# Mutating a minibinder against a bacterial cupin domain protein

Target sequence: MSNRPQPTFQIVDFAEIPGVPCPCGIARRGFGEVSDYPATLHLTEISTEARTHYHKRLTETYYILECGDDAALQLDEQVVPLKPGMAILIPPGVRHRAIGKMRILNFVIPKFDPADEWFDDVS

Starting binder sequence: GRFPEPERREMIRQLEEAERKLEARKRRAARGASHSEASEIIFLEAASAEVRALIAQGRDDEANEWVIYMMRYLQ

Predicted structure:
């Protein structure tokens, strides 16, 4: 038996990951169970309007794979029209909301934590 | 991992409160729901099922994160 760890790699085909409901569509989450990897990678299809939210610890990076003609991302007070190929870095504290339909790759670091989704109280 | 009993009981109490709020939301939605409201209900039902599956597996720390997620949407 070897005294050294063997190198390993992990491969995910997102087409084979079952989609699960999320508030604005369907998510396929990869690498969550890889304990020494600090992030998760998500393929997300957004089909309905999300609530504006922010994270206290997580940073998200969206890469736009596909989107509708009217797709946009609200970022704090700014609304940014989207097109395929754009990347958007969303650090903690930035209020954001997807507008319209899109298919994105979302790189989440540290690993996705369902408890780290927060809403403003405007009342 | 599995929580100690007091923490596990509190998590389950919170899940049961979330499920009551979800049922109330479903009753209101039966009178007419936006696309957005319907999508959130589908998410919340899936989240409730996920929490209960994780609890059955003794994965209480993961389950608790999902309970918090649910409660934020049910406020």
């Amino acid at each position: 038996m070897s005294n050294r760890p063997q190198p390993t790699f992990q491969i995910v085909d997102f087409a084979e990951i079952p989609g699960v409901p999320c508030p604005c569509g369907i998510a396929r989450r990869g690498f969550g169970e890889v304990s020494d990897y600090p992030a998760t990678l998500h393929l997300t299809e957004i089909s309905t309007e999300a609530r504006t939210h922010y994270h206290k610890r997580l940073t998200e990076t969206y890469y736009i794979l596909e989107c509708g003609d009217d797709a946009a991302l609200q970022l704090d007070e700014q609304v940014v029209p989207l097109k395929p190929g754009m990347a958007i870095l969303i650090p903690p504290g930035v209020r954001h909301r997807a507008i319209g339909k899109m298919r994105i790759l979302n790189f989440v670091i540290p690993k996705f934590d369902p408890a780290d989704e927060w809403f403003d109280d405007v009342s | 991992g599995r929580f100690p009993e007091p923490e596990r009981r509190e998590m389950i109490r919170q899940l049961e409160e979330a499920e009551r709020k979800l049922e109330a939301r479903k009753r209101r939605a039966a009178r007419g729901a936006s696309h957005s409201e319907a999508s959130e209900i589908i998410f919340l039902e899936a989240a409730s099922a996920e929490v209960r599956a994780l609890i059955a597996q003794g994965r209480d720390d993961e389950a608790n994160e999902w309970v918090i997620y649910m409660m934020r949407y049910l406020q």

The structures and binding effects described here all come from prediction rather than measurement.

1. Q: Binder F43, in helix 2, rests against target P21, C22 and P23. Does F43L do anything to binding at all? A: Yes, it is predicted to weaken it greatly, and the mutant has no reliably modelled complex. Leucine probably cannot cover this proline-rich loop as the broad aromatic ring does.

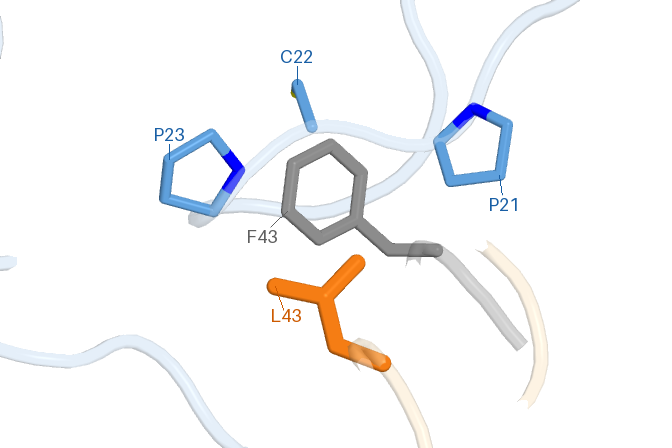
F43L, with the old side chain in gray, the new one in orange and target P21, C22 and P23 in blue. The close-ups each come from a single predicted structure, whose polar contacts are dashed; only those that persist from model to model count as bonds in the text.

2. Q: Binder Y73, in helix 3, touches target P23, R51, E117 and F119, hydrogen-bonding to E117 and, through its own backbone, to R51. Give me a call on Y73F: keep, cut, or indifferent? A: Cut; predicted binding worsens sharply. The binder's placement becomes uncertain. Phenylalanine lacks only the hydroxyl, which suggests that the bond to target E117 matters in this parent sequence.

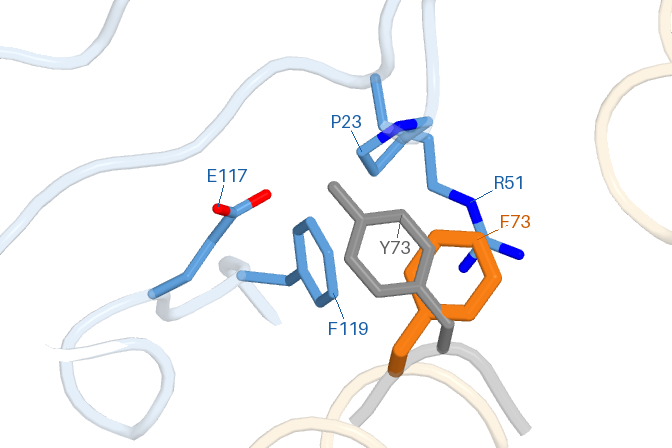
Y73F, overlaid on the parent's pose, with target P23, R51, E117 and F119.

3. Q: Binder H35, in helix 2, only grazes target T48. True or false: H35E would boost affinity for the target. A: True, predicted affinity goes up, and H35E joins the parent sequence. Glutamate makes the same marginal contact, so the contacts do not explain the gain.

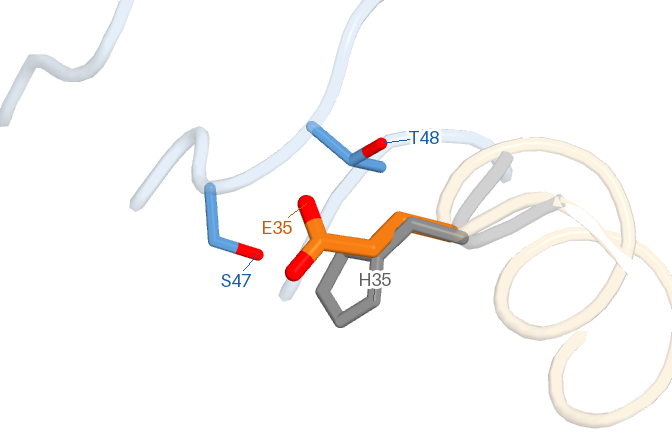
H35E beside target S47 and T48.

4. Q: Binder E35 now brushes target T48. Please excuse the basic question, but what does E35L do to affinity? A: It reduces predicted affinity severely, and no dependable bound arrangement emerges. This peripheral position may prefer a polar side chain, such as histidine or glutamate, to a hydrophobic one.

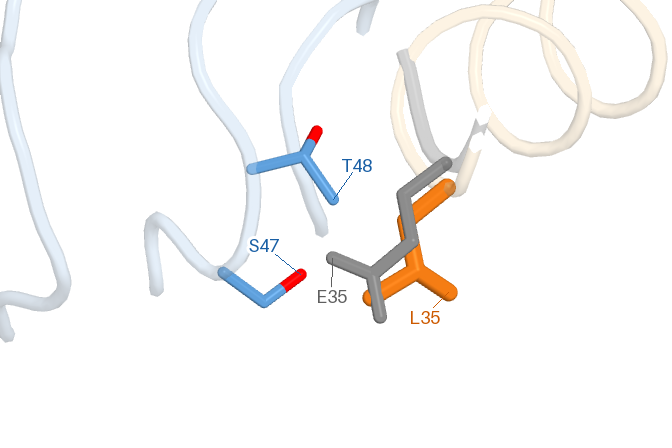
E35L beside target S47 and T48.

5. Q: Binder S39, in helix 2, hydrogen-bonds to the backbone of target P23 and lies against target T48. Does S39A affect binding at all? A: Yes, it is predicted to weaken it greatly. The mutant cannot be placed with confidence, probably because alanine has no hydroxyl to hold the target backbone.

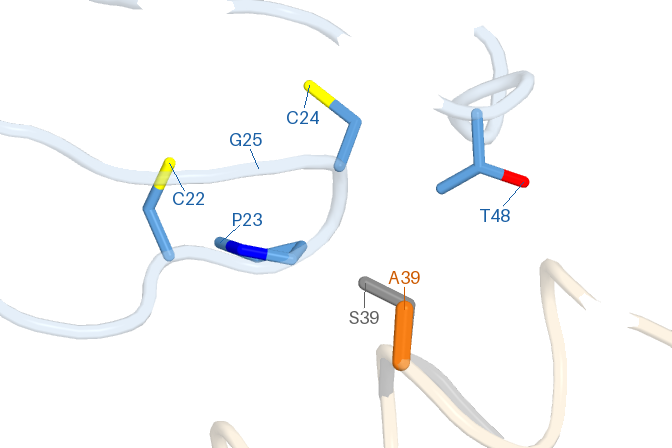
S39A, overlaid on the parent's pose, with target C22 to G25 and T48.

6. Q: Binder Y73 sits among target P23, R51, E117 and F119. Is Y73D one to keep, cut, or treat with indifference? A: Cut; computed binding is far worse, with no trustworthy model of the complex. Aspartate likely leaves the ring's space empty while bringing negative charge near target E117.

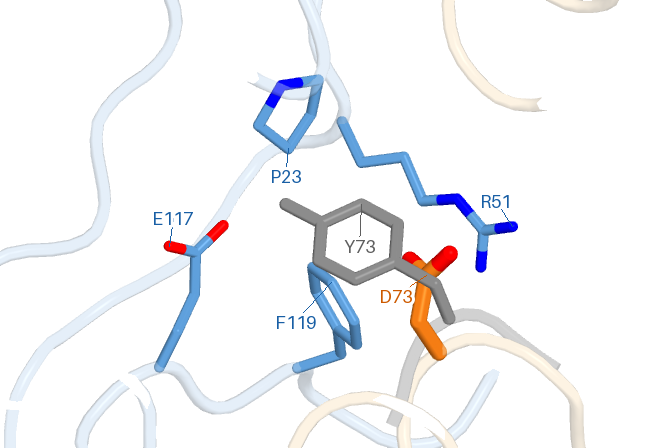
Y73D, overlaid on the parent's pose, with target P23, R51, E117 and F119.

7. Q: Binder A46, in helix 2, nestles against target P21. True or false: A46V would boost affinity. A: False; predicted affinity drops steeply, and the binding geometry is unresolved. Valine's branched side chain may crowd the proline, and it also suits a helix less well than alanine.

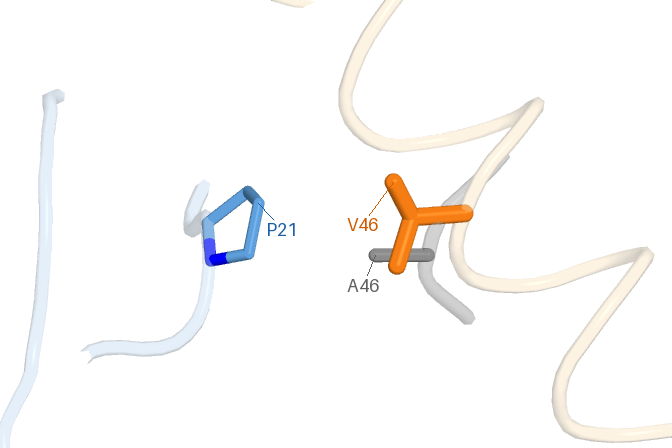
A46V beside target P21.

8. Q: Binder Y73 combines contacts to target P23, R51 and F119 with a hydrogen bond to target E117. What does Y73H do to affinity? A: It greatly reduces predicted affinity, leaving no convincing bound structure. Although histidine is aromatic and polar, it is probably too short to reproduce tyrosine's contacts.

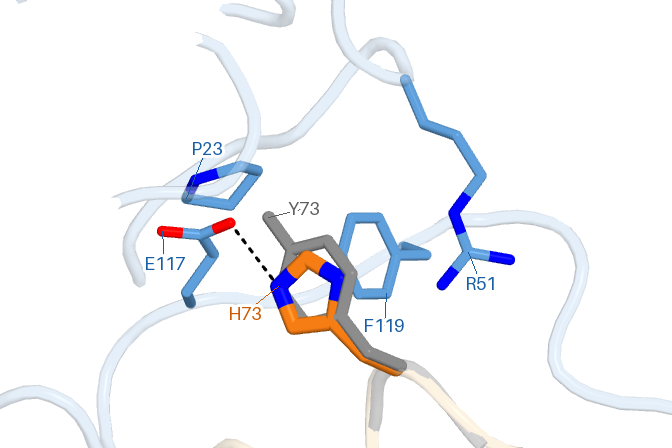
Y73H among target P23, R51, E117 and F119.

9. Q: Binder E65, in helix 3, touches target P114 and A115 and lies near the similarly charged target D113. Does E65A do anything to binding? A: Yes, it is predicted to strengthen it greatly, and the parent sequence takes it up. Alanine retains the P114 contact, and binder E35 settles against target T48. Binder E40 loses its salt bridge to target R51, and binder Y73 its contacts with target E117. Relief of charge repulsion plausibly outweighs these losses.

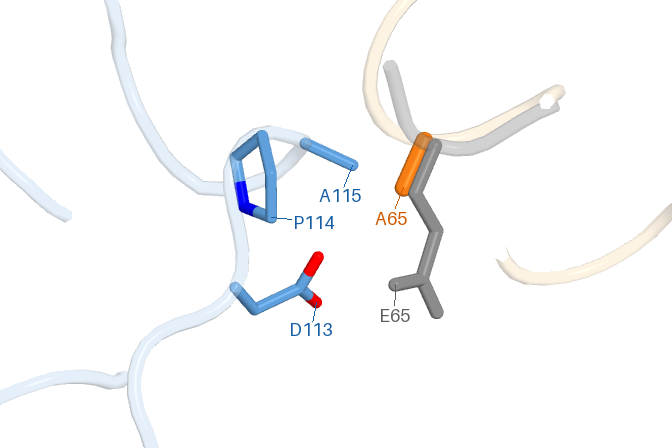
E65A beside target D113, P114 and A115.

10. Q: Binder S39 still bonds to the backbone of target P23 and touches target T48. Give me a call on S39D: keep, cut, or indifferent? A: Cut; predicted binding worsens. Aspartate stays against T48 but loses the hydrogen bond, presumably because it cannot donate to a backbone carbonyl. Binder S36 also loses its bond to the backbone of target E49, and binder E35 its packing against target T48.

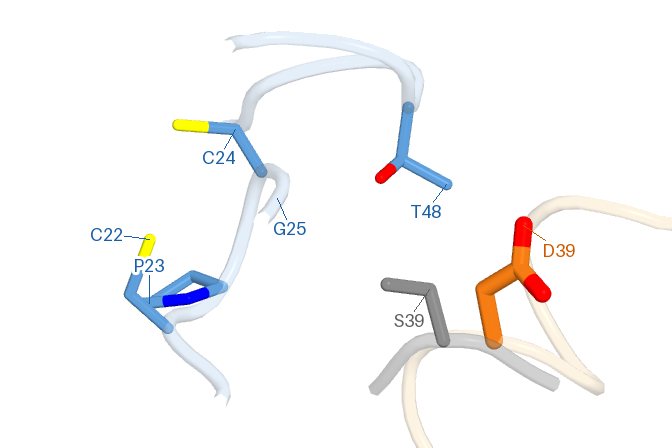
S39D with target C22 to G25 and T48.

11. Q: Binder W66, in helix 3, lies across target F112 and P114. True or false: W66L would boost affinity. A: False; modelled affinity falls a long way. Leucine misses F112 and only skims P114. Elsewhere, binder R72 leaves target F119, while some contacts appear, including binder E40's salt bridge to target R51. These apparently cannot replace tryptophan's large hydrophobic surface.

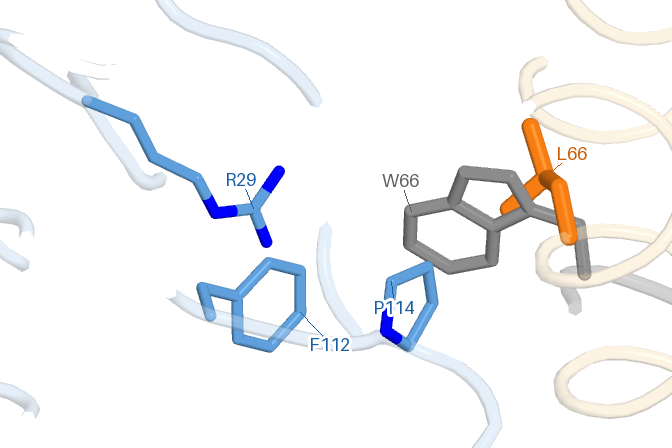
W66L with target R29, F112 and P114.

12. Q: Binder S39 links to the backbone of target P23 and leans on target T48. With E65A now in the parent sequence, what does S39A do to affinity? A: It again reduces predicted affinity sharply. This time the mutant can be placed, and it retains the T48 contact while losing only the hydrogen bond. That points to the hydroxyl as serine's key contribution.

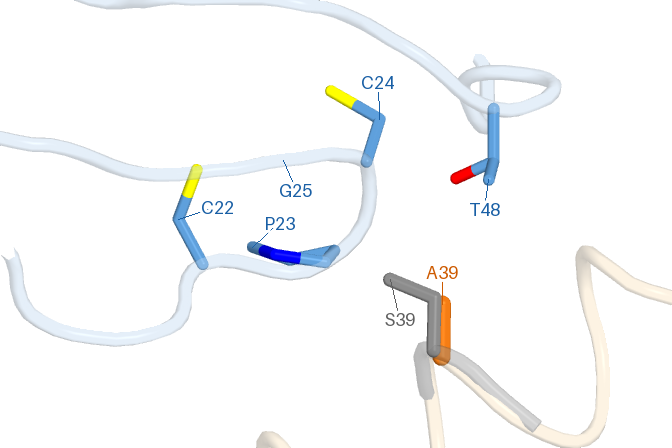
S39A with target C22 to G25 and T48.

13. Q: Binder I42, in helix 2, contacts target P21. Does I42V do anything to binding at all? A: Not really, it is predicted to be neutral. Valine still reaches the proline, so isoleucine's extra carbon seems dispensable. The parent sequence retains I42.

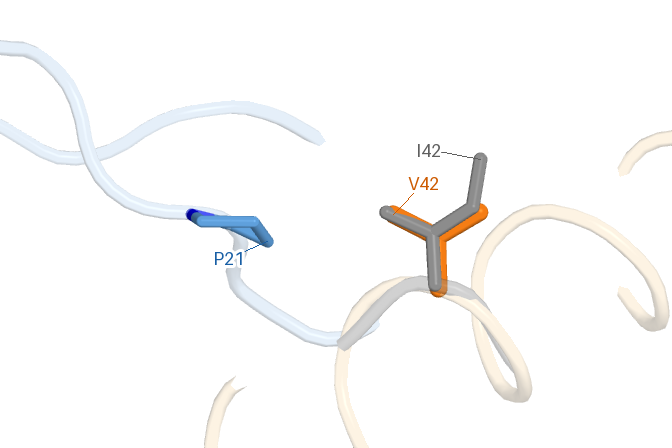
I42V beside target P21.

14. Q: Binder Y69, in helix 3, rests on target P114 and E117. What is the call on Y69M: keep, cut, or indifferent? A: Indifferent; computed binding is about flat, and the mutation is not adopted. Methionine touches the same two residues, suggesting that a ring is unnecessary. Binder E40 and Y73 regain contacts with target R51 and E117 respectively, while binder E35 and S39 slip off target T48.

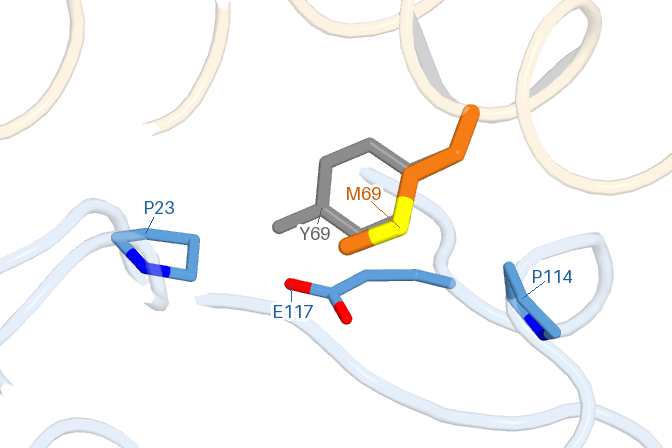
Y69M with target P23, P114 and E117.

15. Q: Binder Y69 still spans target P114 and E117. True or false: Y69S would boost affinity. A: True, predicted affinity goes up, and Y69S enters the parent sequence. Serine touches only P114. Salt bridges form from binder E40 to target R51 and from binder loop residue R59 to target E33, although binder E62 nears that same negative charge and binder S39 leaves target T48. Removing a bulky, largely nonpolar side chain may let the binder seat better.

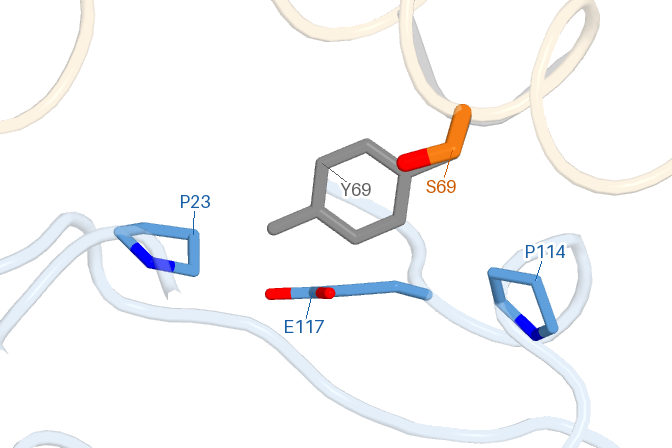
Y69S with target P23, P114 and E117.

16. Q: Binder S69 touches target P114 alone. Forgive a simple question, but what does S69Q do to affinity? A: It leaves predicted affinity about the same, so serine stays. Glutamine holds the P114 contact and adds a hydrogen bond to target E117, perhaps offset by the cost of immobilizing a longer side chain. Small size therefore seems not to be essential here.

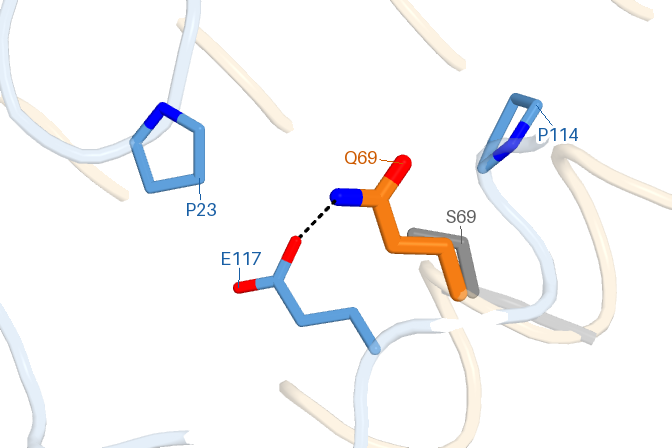
S69Q with target P23, P114 and E117.

17. Q: Binder A65 fits against target P114. Does A65Y change binding at all? A: Yes, it is predicted to weaken it greatly. Tyrosine contacts target A115 instead, and binder R59 and E62 both part from target E33, costing a salt bridge. The ring is probably too large for a spot where alanine allows close approach.

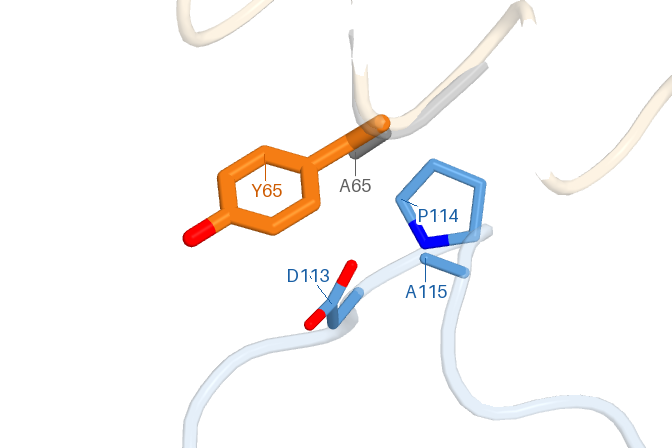
A65Y beside target D113, P114 and A115.

18. Q: Binder R25, in helix 1, puts its positive charge near target R51. Give me a call on R25Q: keep, cut, or indifferent? A: Indifferent; predicted binding is essentially flat, and R25 remains. Glutamine has no persistent target contact, and binder Y73 stops packing against target R51. The repulsion may be weak, or its removal may be cancelled by that lost contact.

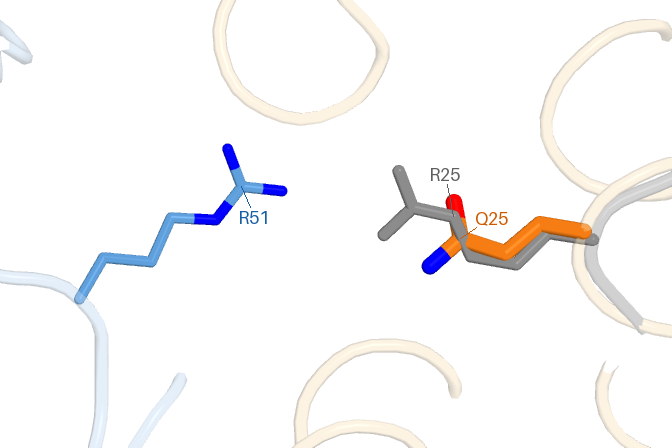
R25Q near target R51.

19. Q: In the current parent sequence, binder Y73 touches target P23, R51, E117 and F119, with hydrogen bonds to R51 and E117. True or false: Y73Q would boost affinity. A: False; predicted affinity goes down. Glutamine preserves the P23 contact and the backbone bond to R51 but loses the rest, and binder E40's salt bridge to target R51 breaks. A flexible amide apparently cannot stand in for a ring tipped with a hydroxyl.

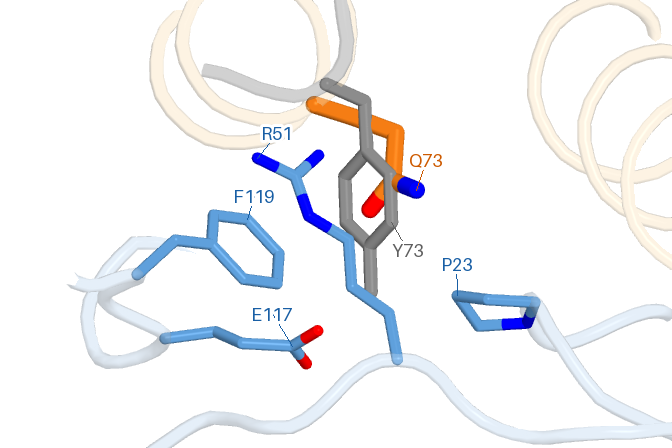
Y73Q among target P23, R51, E117 and F119.

The best design overall is H35E+E65A+Y69S, which has a confidently modelled interface and is predicted to bind far better than the starting binder.

Final sequence: GRFPEPERREMIRQLEEAERKLEARKRRAARGASESEASEIIFLEAASAEVRALIAQGRDDEANAWVISMMRYLQ

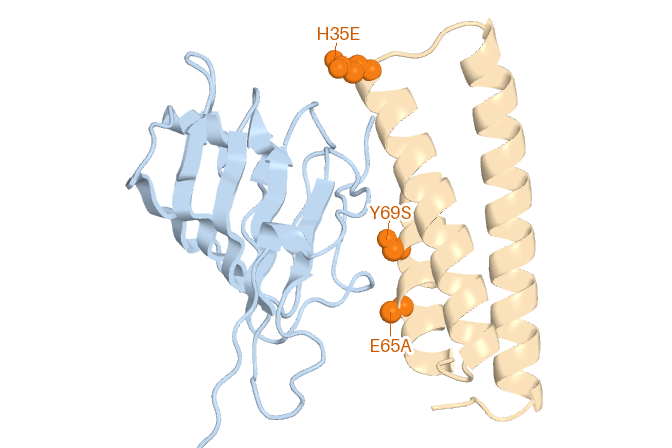
The final complex, with the target in pale blue, the binder in pale orange and the side chains of H35E+E65A+Y69S as orange spheres.

The predictions favor a binder that holds two proline-containing target loops. Against target P21 to P23, binder helix 2 does best with an aromatic F43, a small A46 and the hydrogen-bond donor S39, while position 42 accepts isoleucine or valine. Against target F112 to F119, helix 3 does best with the broad ring of W66 and both the ring and hydroxyl of Y73. Binder S36, E40, R59, I68 and R72 also make modelled contacts, but no mutant tests them.

Around this core, the predictions favor glutamate at binder position 35, alanine at 65 and a polar serine or glutamine at 69. They argue against leucine at 35, valine at 46, negative charge or bulk at 65, losing the hydroxyl at 39, and trimming the aromatic residues at 43, 66 and 73.